User: The target is nicotinic acid mononucleotide adenyltransferase from Flavobacterium.

Target sequence: MAKPILLFVLFLLCSCQVQHINQKKDKKMHGKWIEEYTLDTIRYKSIGRYKEGEPVKKWKYYANGKIIKKETYKKEYCKVHFYHPNGALQAKGITQLIEKGKDIHWFYSGEWEYFDTNKNLIINRLYDHGELISEKEIKNTKQ

Starting minibinder: LKRLRAASSKNFDINEPVFVYAEDEEEYDEVVSENTDEELKEIVADILGLSLDDYELSIAKVKKPNLFQIAVLATKKKR

Advisor: Every structure and change in binding described here is predicted, not measured.

User: What do the binder replacements p.Arg5Gln, p.Lys64Trp and p.Leu73Lys do together?

Advisor: Originally, Arg5 forms a salt bridge with target Asp103, while Lys64 and Leu73 rest against target Glu35 and Leu39. The mutant ranks about level with the start, which remains the current lead. Gln5 gives up the salt bridge, Trp64 and Lys73 keep their neighbours, and the binder shifts. A new hydrogen bond from its Ser58 to target Asp40 may offset the loss.

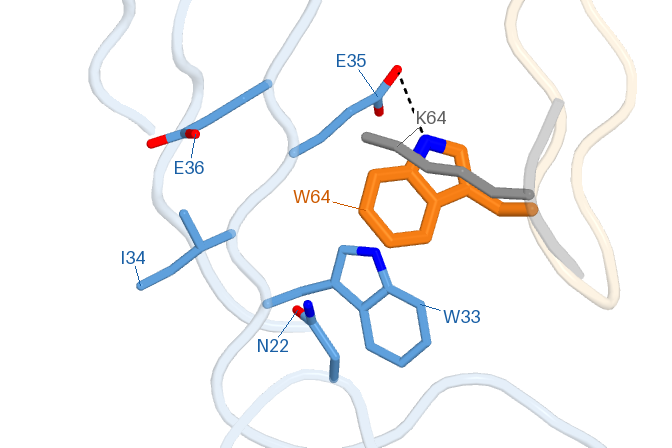
The p.Lys64Trp site is shown near target Trp33 and Glu35, with the old side chain gray, the new one orange and target residues blue. Here and below, any dashes link polar atoms that lie close in one sampled model; a bond that most other predictions lack is treated as absent in the text.

User: What about p.Ala6Gly?

Advisor: Ala6 sits in a binder loop without lasting target contact. This mutant ranks higher and becomes the current lead. Gly6 only grazes target Trp106, but the binder repositions, and its Arg5 gains a salt bridge to target Glu35, a hydrogen bond to Tyr50 and contact with Pro55. Glycine's flexibility probably helps the loop deliver that arginine.

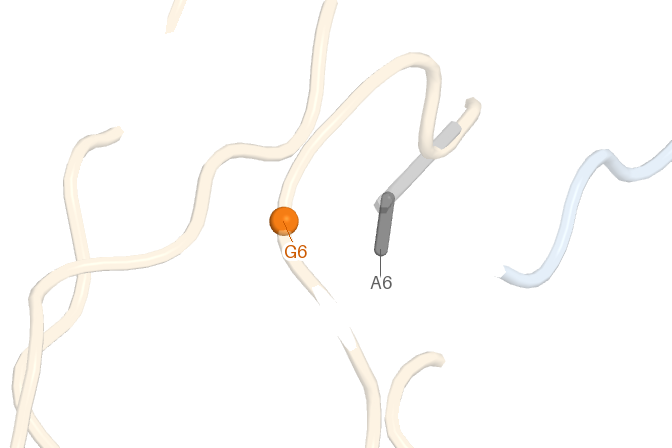
The p.Ala6Gly site is shown with the old binder superimposed on the new pose.

User: How do p.Ile14Phe, p.Phe19Pro and p.Ser58Lys fare?

Advisor: Loop residue Ile14 touches target Phe82 and Gln90. On the binder's strands, Phe19 meets target Tyr37 and Ser58 hydrogen-bonds to target Asp40. The combination ranks higher, and all three replacements carry forward. Phe14 additionally reaches target Ala91, Tyr108 and Tyr114, Lys58 makes a salt bridge with Asp40, and Pro19 loses contact. Better filling of an aromatic patch and the charge pairing could both help, though neither is isolated.

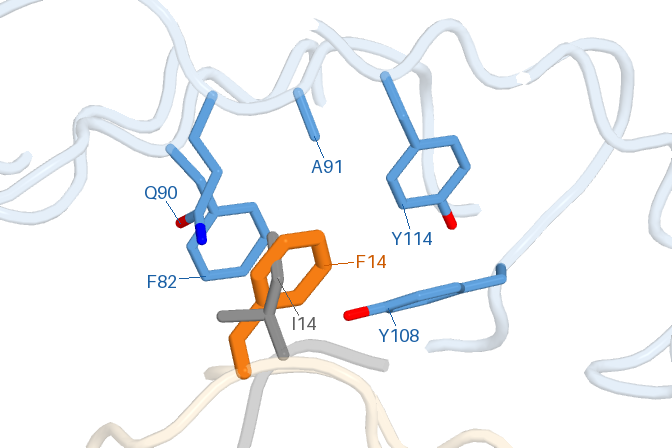
The p.Ile14Phe site appears among target Phe82, Gln90, Ala91, Tyr108 and Tyr114.

User: And p.Phe14Ile, p.Glu16Tyr and p.Lys64Ala?

Advisor: Phe14 occupies that patch, Glu16 pairs with target Lys69 and touches Phe82, and Lys64 hydrogen-bonds to the backbone of target Glu36. The ranking hardly moves, so the current lead stays. Ile14 and Ala64 disengage, while Tyr16 finds another target surface around Tyr44 and Tyr61 and bonds to the Ser46 backbone. That foothold may compensate for the losses.

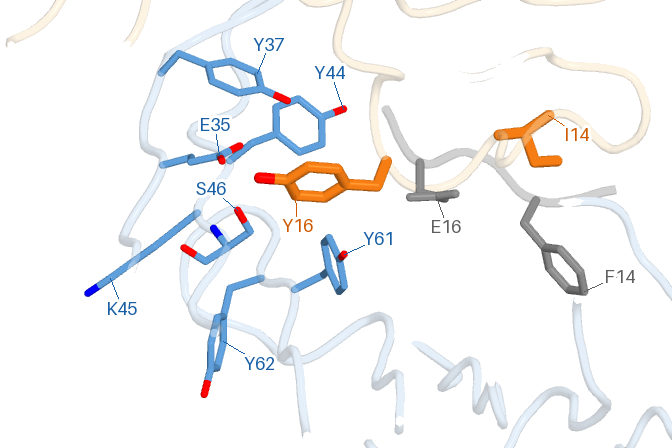
The p.Glu16Tyr and p.Phe14Ile replacements are drawn with target Tyr44, Lys45, Ser46 and Tyr61.

User: What happens with p.Ser8Val?

Advisor: Ser8, in the binder's loop, shares a backbone-to-backbone hydrogen bond with target Trp106. The mutant ranks about the same and is not kept. Val8 merely brushes target Trp106 and Gly130. The contacts do not explain why losing the bond costs so little.

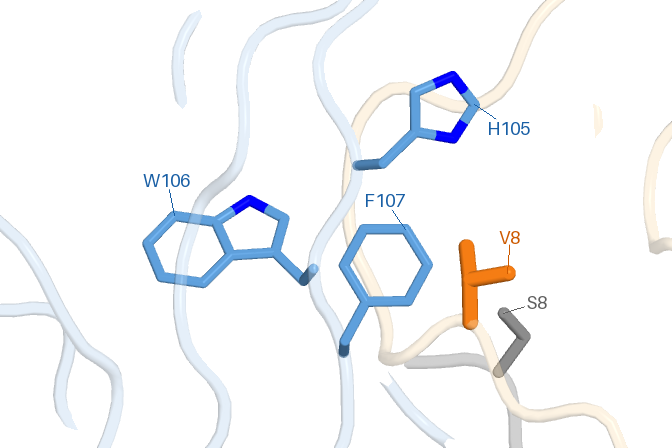
The p.Ser8Val site is shown beside target His105, Trp106 and Phe107.

User: How about p.Phe12Leu, p.Asn15Glu and p.Val44Ala?

Advisor: None of these binder residues consistently touches the target; Phe12 and Asn15 are in the loop, and Val44 is in a helix. The mutant ranks higher and takes over as the current lead. The new side chains also stay off the target, but binder Asn11 gains contact with target Tyr127 and a hydrogen bond to the Gly130 backbone. An indirect effect on loop shape is plausible, with no single replacement identifiable as the cause.

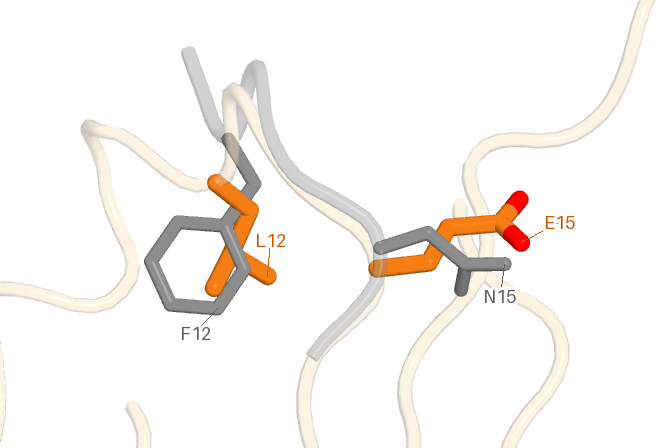
The p.Asn15Glu and p.Phe12Leu sites are shown, with no target residue near enough to draw.

User: What comes of p.Ser8Asp, p.Glu16Asp and p.Tyr21Trp?

Advisor: Ser8 contacts target Trp106 and Phe107, and Glu16 contacts target Lys69 and Phe82. Strand residue Tyr21 leans on target Met29 and hydrogen-bonds to Glu35 and Tyr50. This mutant ranks far lower. In a shifted pose, Asp8 keeps its contacts and adds target His105, Asp16 retains the salt bridge but leaves Phe82, and Trp21 disengages. Losing the tyrosine's bonds and shortening the acidic side chain may both contribute.

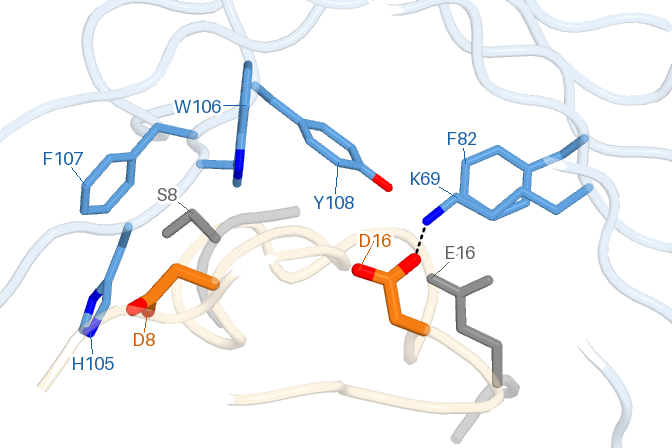
The p.Ser8Asp and p.Glu16Asp sites appear with target Lys69, Phe82, His105 and Trp106.

User: Does p.Lys76Arg change anything?

Advisor: Lys76, on the binder's third strand, has no stable target partner. The mutant ranks lower. Arg76 has no partner either and keeps the positive charge, so the contacts leave this result unexplained.

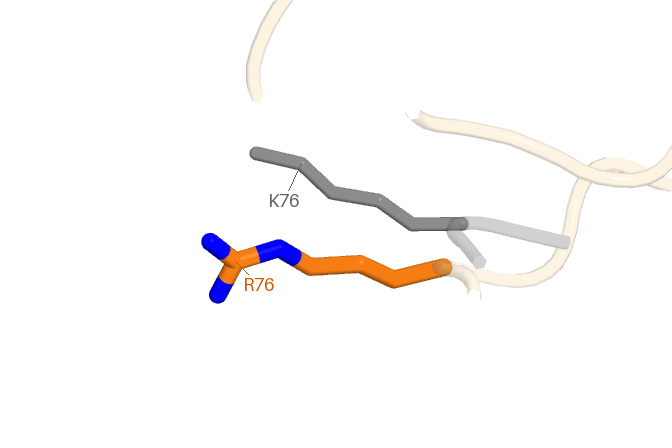
The p.Lys76Arg site is shown with no target residue in drawing range.

User: And p.Arg5Met?

Advisor: Arg5 now forms a salt bridge with target Glu35, hydrogen-bonds to Tyr50 and Tyr61, and lies against Tyr50, Pro55 and Trp59. With methionine, the design ranks far lower. Met5 preserves the packing but none of the polar bonds, suggesting that arginine's charged tip matters here. The earlier mutant containing Gln5 was probably tolerated because this network had not yet formed.

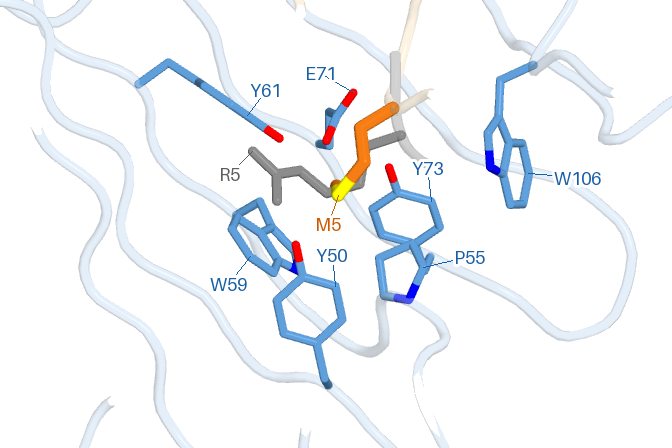
The p.Arg5Met site is shown among target Tyr50, Pro55, Trp59 and Tyr61.

User: What do p.Arg3His, p.Lys10Trp and p.Lys64His do?

Advisor: Arg3 hydrogen-bonds to target His105, Lys10 pairs with target Glu131, and Lys64 just skims target Glu36. Together they give a mutant that ranks lower. His3 loses contact, Trp10 trades the salt bridge for contact with target Tyr108, and His64 bonds to the Glu36 backbone. Binder Asn11 also loses its contact with target Tyr127 and its bond to Gly130. The lost polar links likely outweigh the gains.

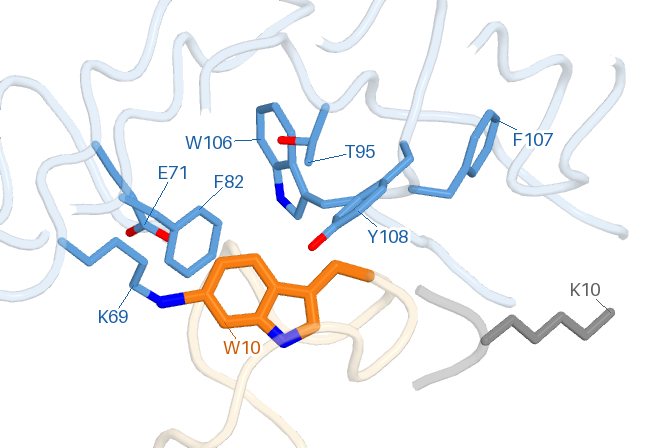
The p.Lys10Trp site appears with target Trp106, Phe107 and Tyr108, the old binder overlaid on the new pose.

User: How do p.Leu4Lys, p.Gly6Ile and p.Asn11Glu turn out?

Advisor: Leu4 touches target Met29 and bonds through its backbone to Trp106, which Gly6 lightly touches too. Asn11 sits against target Tyr108, Tyr127 and Gly130. The result ranks lower than the current lead. Ile6 makes a backbone bond with Trp106, but Lys4 and Glu11 lose their hold, and binder Tyr21 parts from target Met29 and Tyr50. The new charges may suit these largely nonpolar and aromatic surfaces poorly.

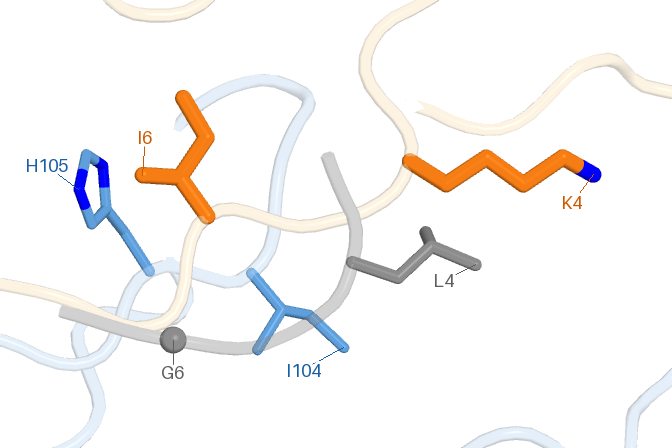
The p.Leu4Lys and p.Gly6Ile sites appear with target Ile104 and His105, the old binder overlaid on the new pose.

User: What about p.Arg3His, p.Leu4Met and p.Asp13Asn?

Advisor: Arg3 and Leu4 engage target His105, Met29 and Trp106. Asp13 hydrogen-bonds to target Tyr114 and Tyr127 and forms a salt bridge with Arg125. The mutant ranks far lower. It cannot be placed reliably on the target, so its contacts are unknown. Removing the charge that faces Arg125 is one possible cause, inseparable here from the other replacements.

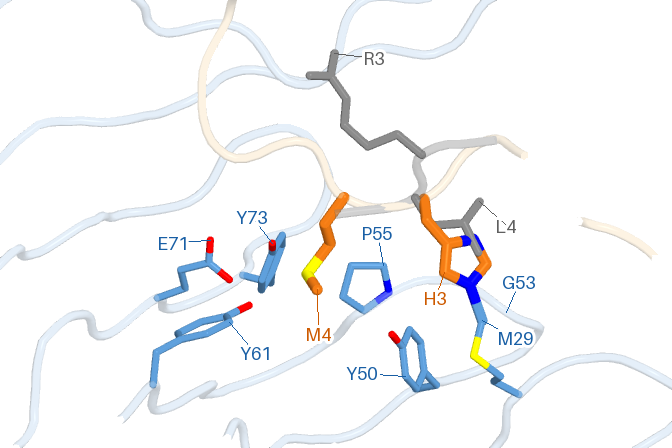
The p.Leu4Met and p.Arg3His replacements are drawn with target Met29, Tyr50 and Pro55.

User: And p.Arg3Tyr, p.Arg5Phe and p.Phe14Val?

Advisor: Arg3 bonds to target His105, Arg5 holds the network around target Glu35, and Phe14 covers target Phe82, Gln90, Ala91 and Tyr114. This combination ranks far lower. Tyr3 makes only glancing contact, Phe5 keeps just target Pro55, and Val14 no longer reaches Ala91 or Tyr114. The result fits the apparent need for arginine at position 5, though the other losses may add to it.

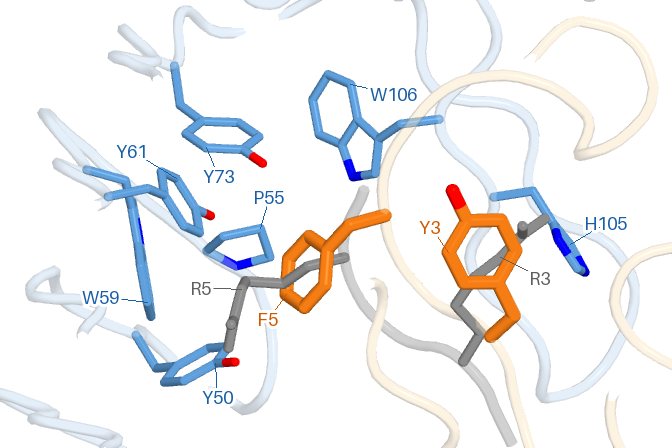
The p.Arg5Phe and p.Arg3Tyr sites are shown with target Tyr50, Pro55, Trp59 and His105.

User: What follows from p.Asp13Trp, p.Pro17Met and p.Leu73Ile?

Advisor: Asp13 bonds to target Tyr114, Tyr127 and Arg125. On the binder's strands, Pro17 nestles against target Tyr37, Leu39 and Tyr44, and Leu73 also meets Leu39. The mutant ranks lower. Trp13 lies against Tyr114 and Arg125 without the polar bonds, Met17 leaves Leu39 for target Tyr61 and Ile68, and Ile73 adds Tyr37 and Tyr44. Extra packing apparently fails to repay what is lost.

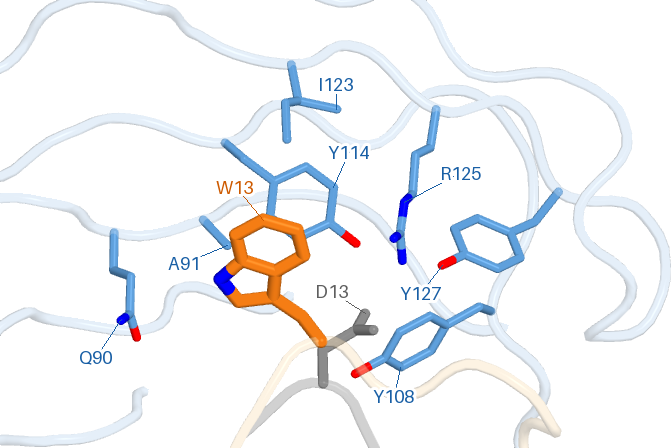
The p.Asp13Trp site appears among target Gln90, Tyr114, Arg125 and Tyr127.

User: How do p.Leu4Ala, p.Ala7Tyr and p.Leu67Val fare?

Advisor: In the loop, Leu4 touches target Met29 and Trp106, and Ala7 touches target Tyr108. Strand residue Leu67 rests on target Trp33 and Glu35. The design ranks far lower, and its placement is too uncertain to assign contacts. Trimming the leucines could remove packing, and tyrosine could crowd the space alanine occupies, but both explanations are tentative.

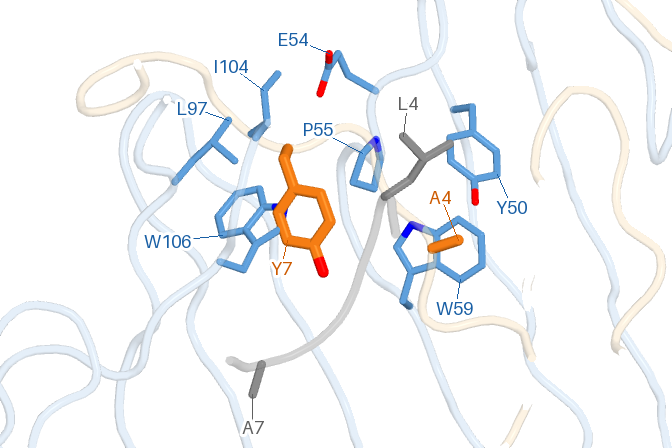
The p.Ala7Tyr and p.Leu4Ala sites appear with target Tyr50, Trp59 and Trp106, the mutant overlaid on the earlier design's pose.

User: What does p.Tyr21Leu do alone?

Advisor: Tyr21 touches target Met29 and hydrogen-bonds to Glu35 and Tyr50. The leucine mutant ranks lower. Leu21 maintains none of these contacts, although binder Gln69 picks up a bond to Glu35. Since tryptophan also disengages here, the site seems to favor tyrosine's particular reach and hydroxyl group.

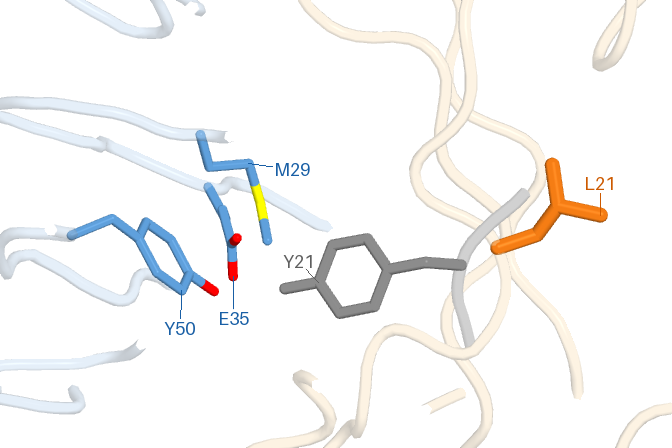
The p.Tyr21Leu site is shown with target Met29, Glu35 and Tyr50.

User: And p.Pro17Leu?

Advisor: Pro17 fits against target Tyr37, Leu39 and Tyr44. This mutant ranks far lower. Leu17 keeps both tyrosines but loses Leu39, as methionine does, and binder Arg5 and Glu16 lose some packing too. Proline's compact, rigid ring may both fit this surface and orient the preceding loop.

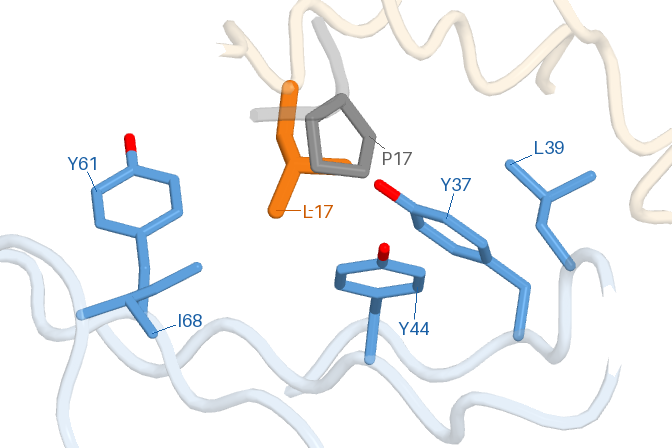
The p.Pro17Leu site appears beside target Tyr37, Leu39 and Tyr44.

User: Which design ranks highest overall?

Advisor: It is the current lead, carrying p.Ala6Gly, p.Phe12Leu, p.Ile14Phe, p.Asn15Glu, p.Phe19Pro, p.Val44Ala and p.Ser58Lys. It ranks far higher than the start, and its interface is predicted with confidence.

Final sequence: LKRLRGASSKNLDFEEPVPVYAEDEEEYDEVVSENTDEELKEIAADILGLSLDDYELKIAKVKKPNLFQIAVLATKKKR

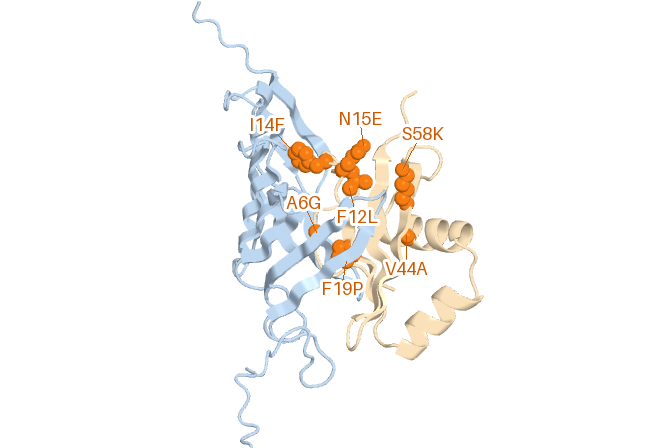
The whole complex shows the target in pale blue and the binder in pale orange, with side chains that differ from the start as orange spheres.

User: What does this target want from a binder?

Advisor: The predictions favor a long N-terminal loop that matches the charges scattered across an aromatic surface, supported by the binder's strands. Single replacements give the clearest case for Arg5 bonding to target Glu35, Tyr50 and Tyr61, a flexible Gly6 beside it, compact Pro17 against target Tyr37, Leu39 and Tyr44, and Tyr21 bonding to target Glu35 and Tyr50.

Combined replacements suggest, less firmly, an aromatic Phe14 against target Phe82 and Tyr114, a nonpolar Leu4 on target Met29 and a neutral Asn11 by target Gly130. The preferred design also pairs binder Asp13, Glu16, Lys10 and Lys58 with target Arg125, Lys69, Glu131 and Asp40, respectively.

The predictions disfavor exchanging the polar networks at binder positions 5, 13 and 21 for hydrophobic bulk, putting a longer side chain at 17 and, more tentatively, adding charge at 4 or 11.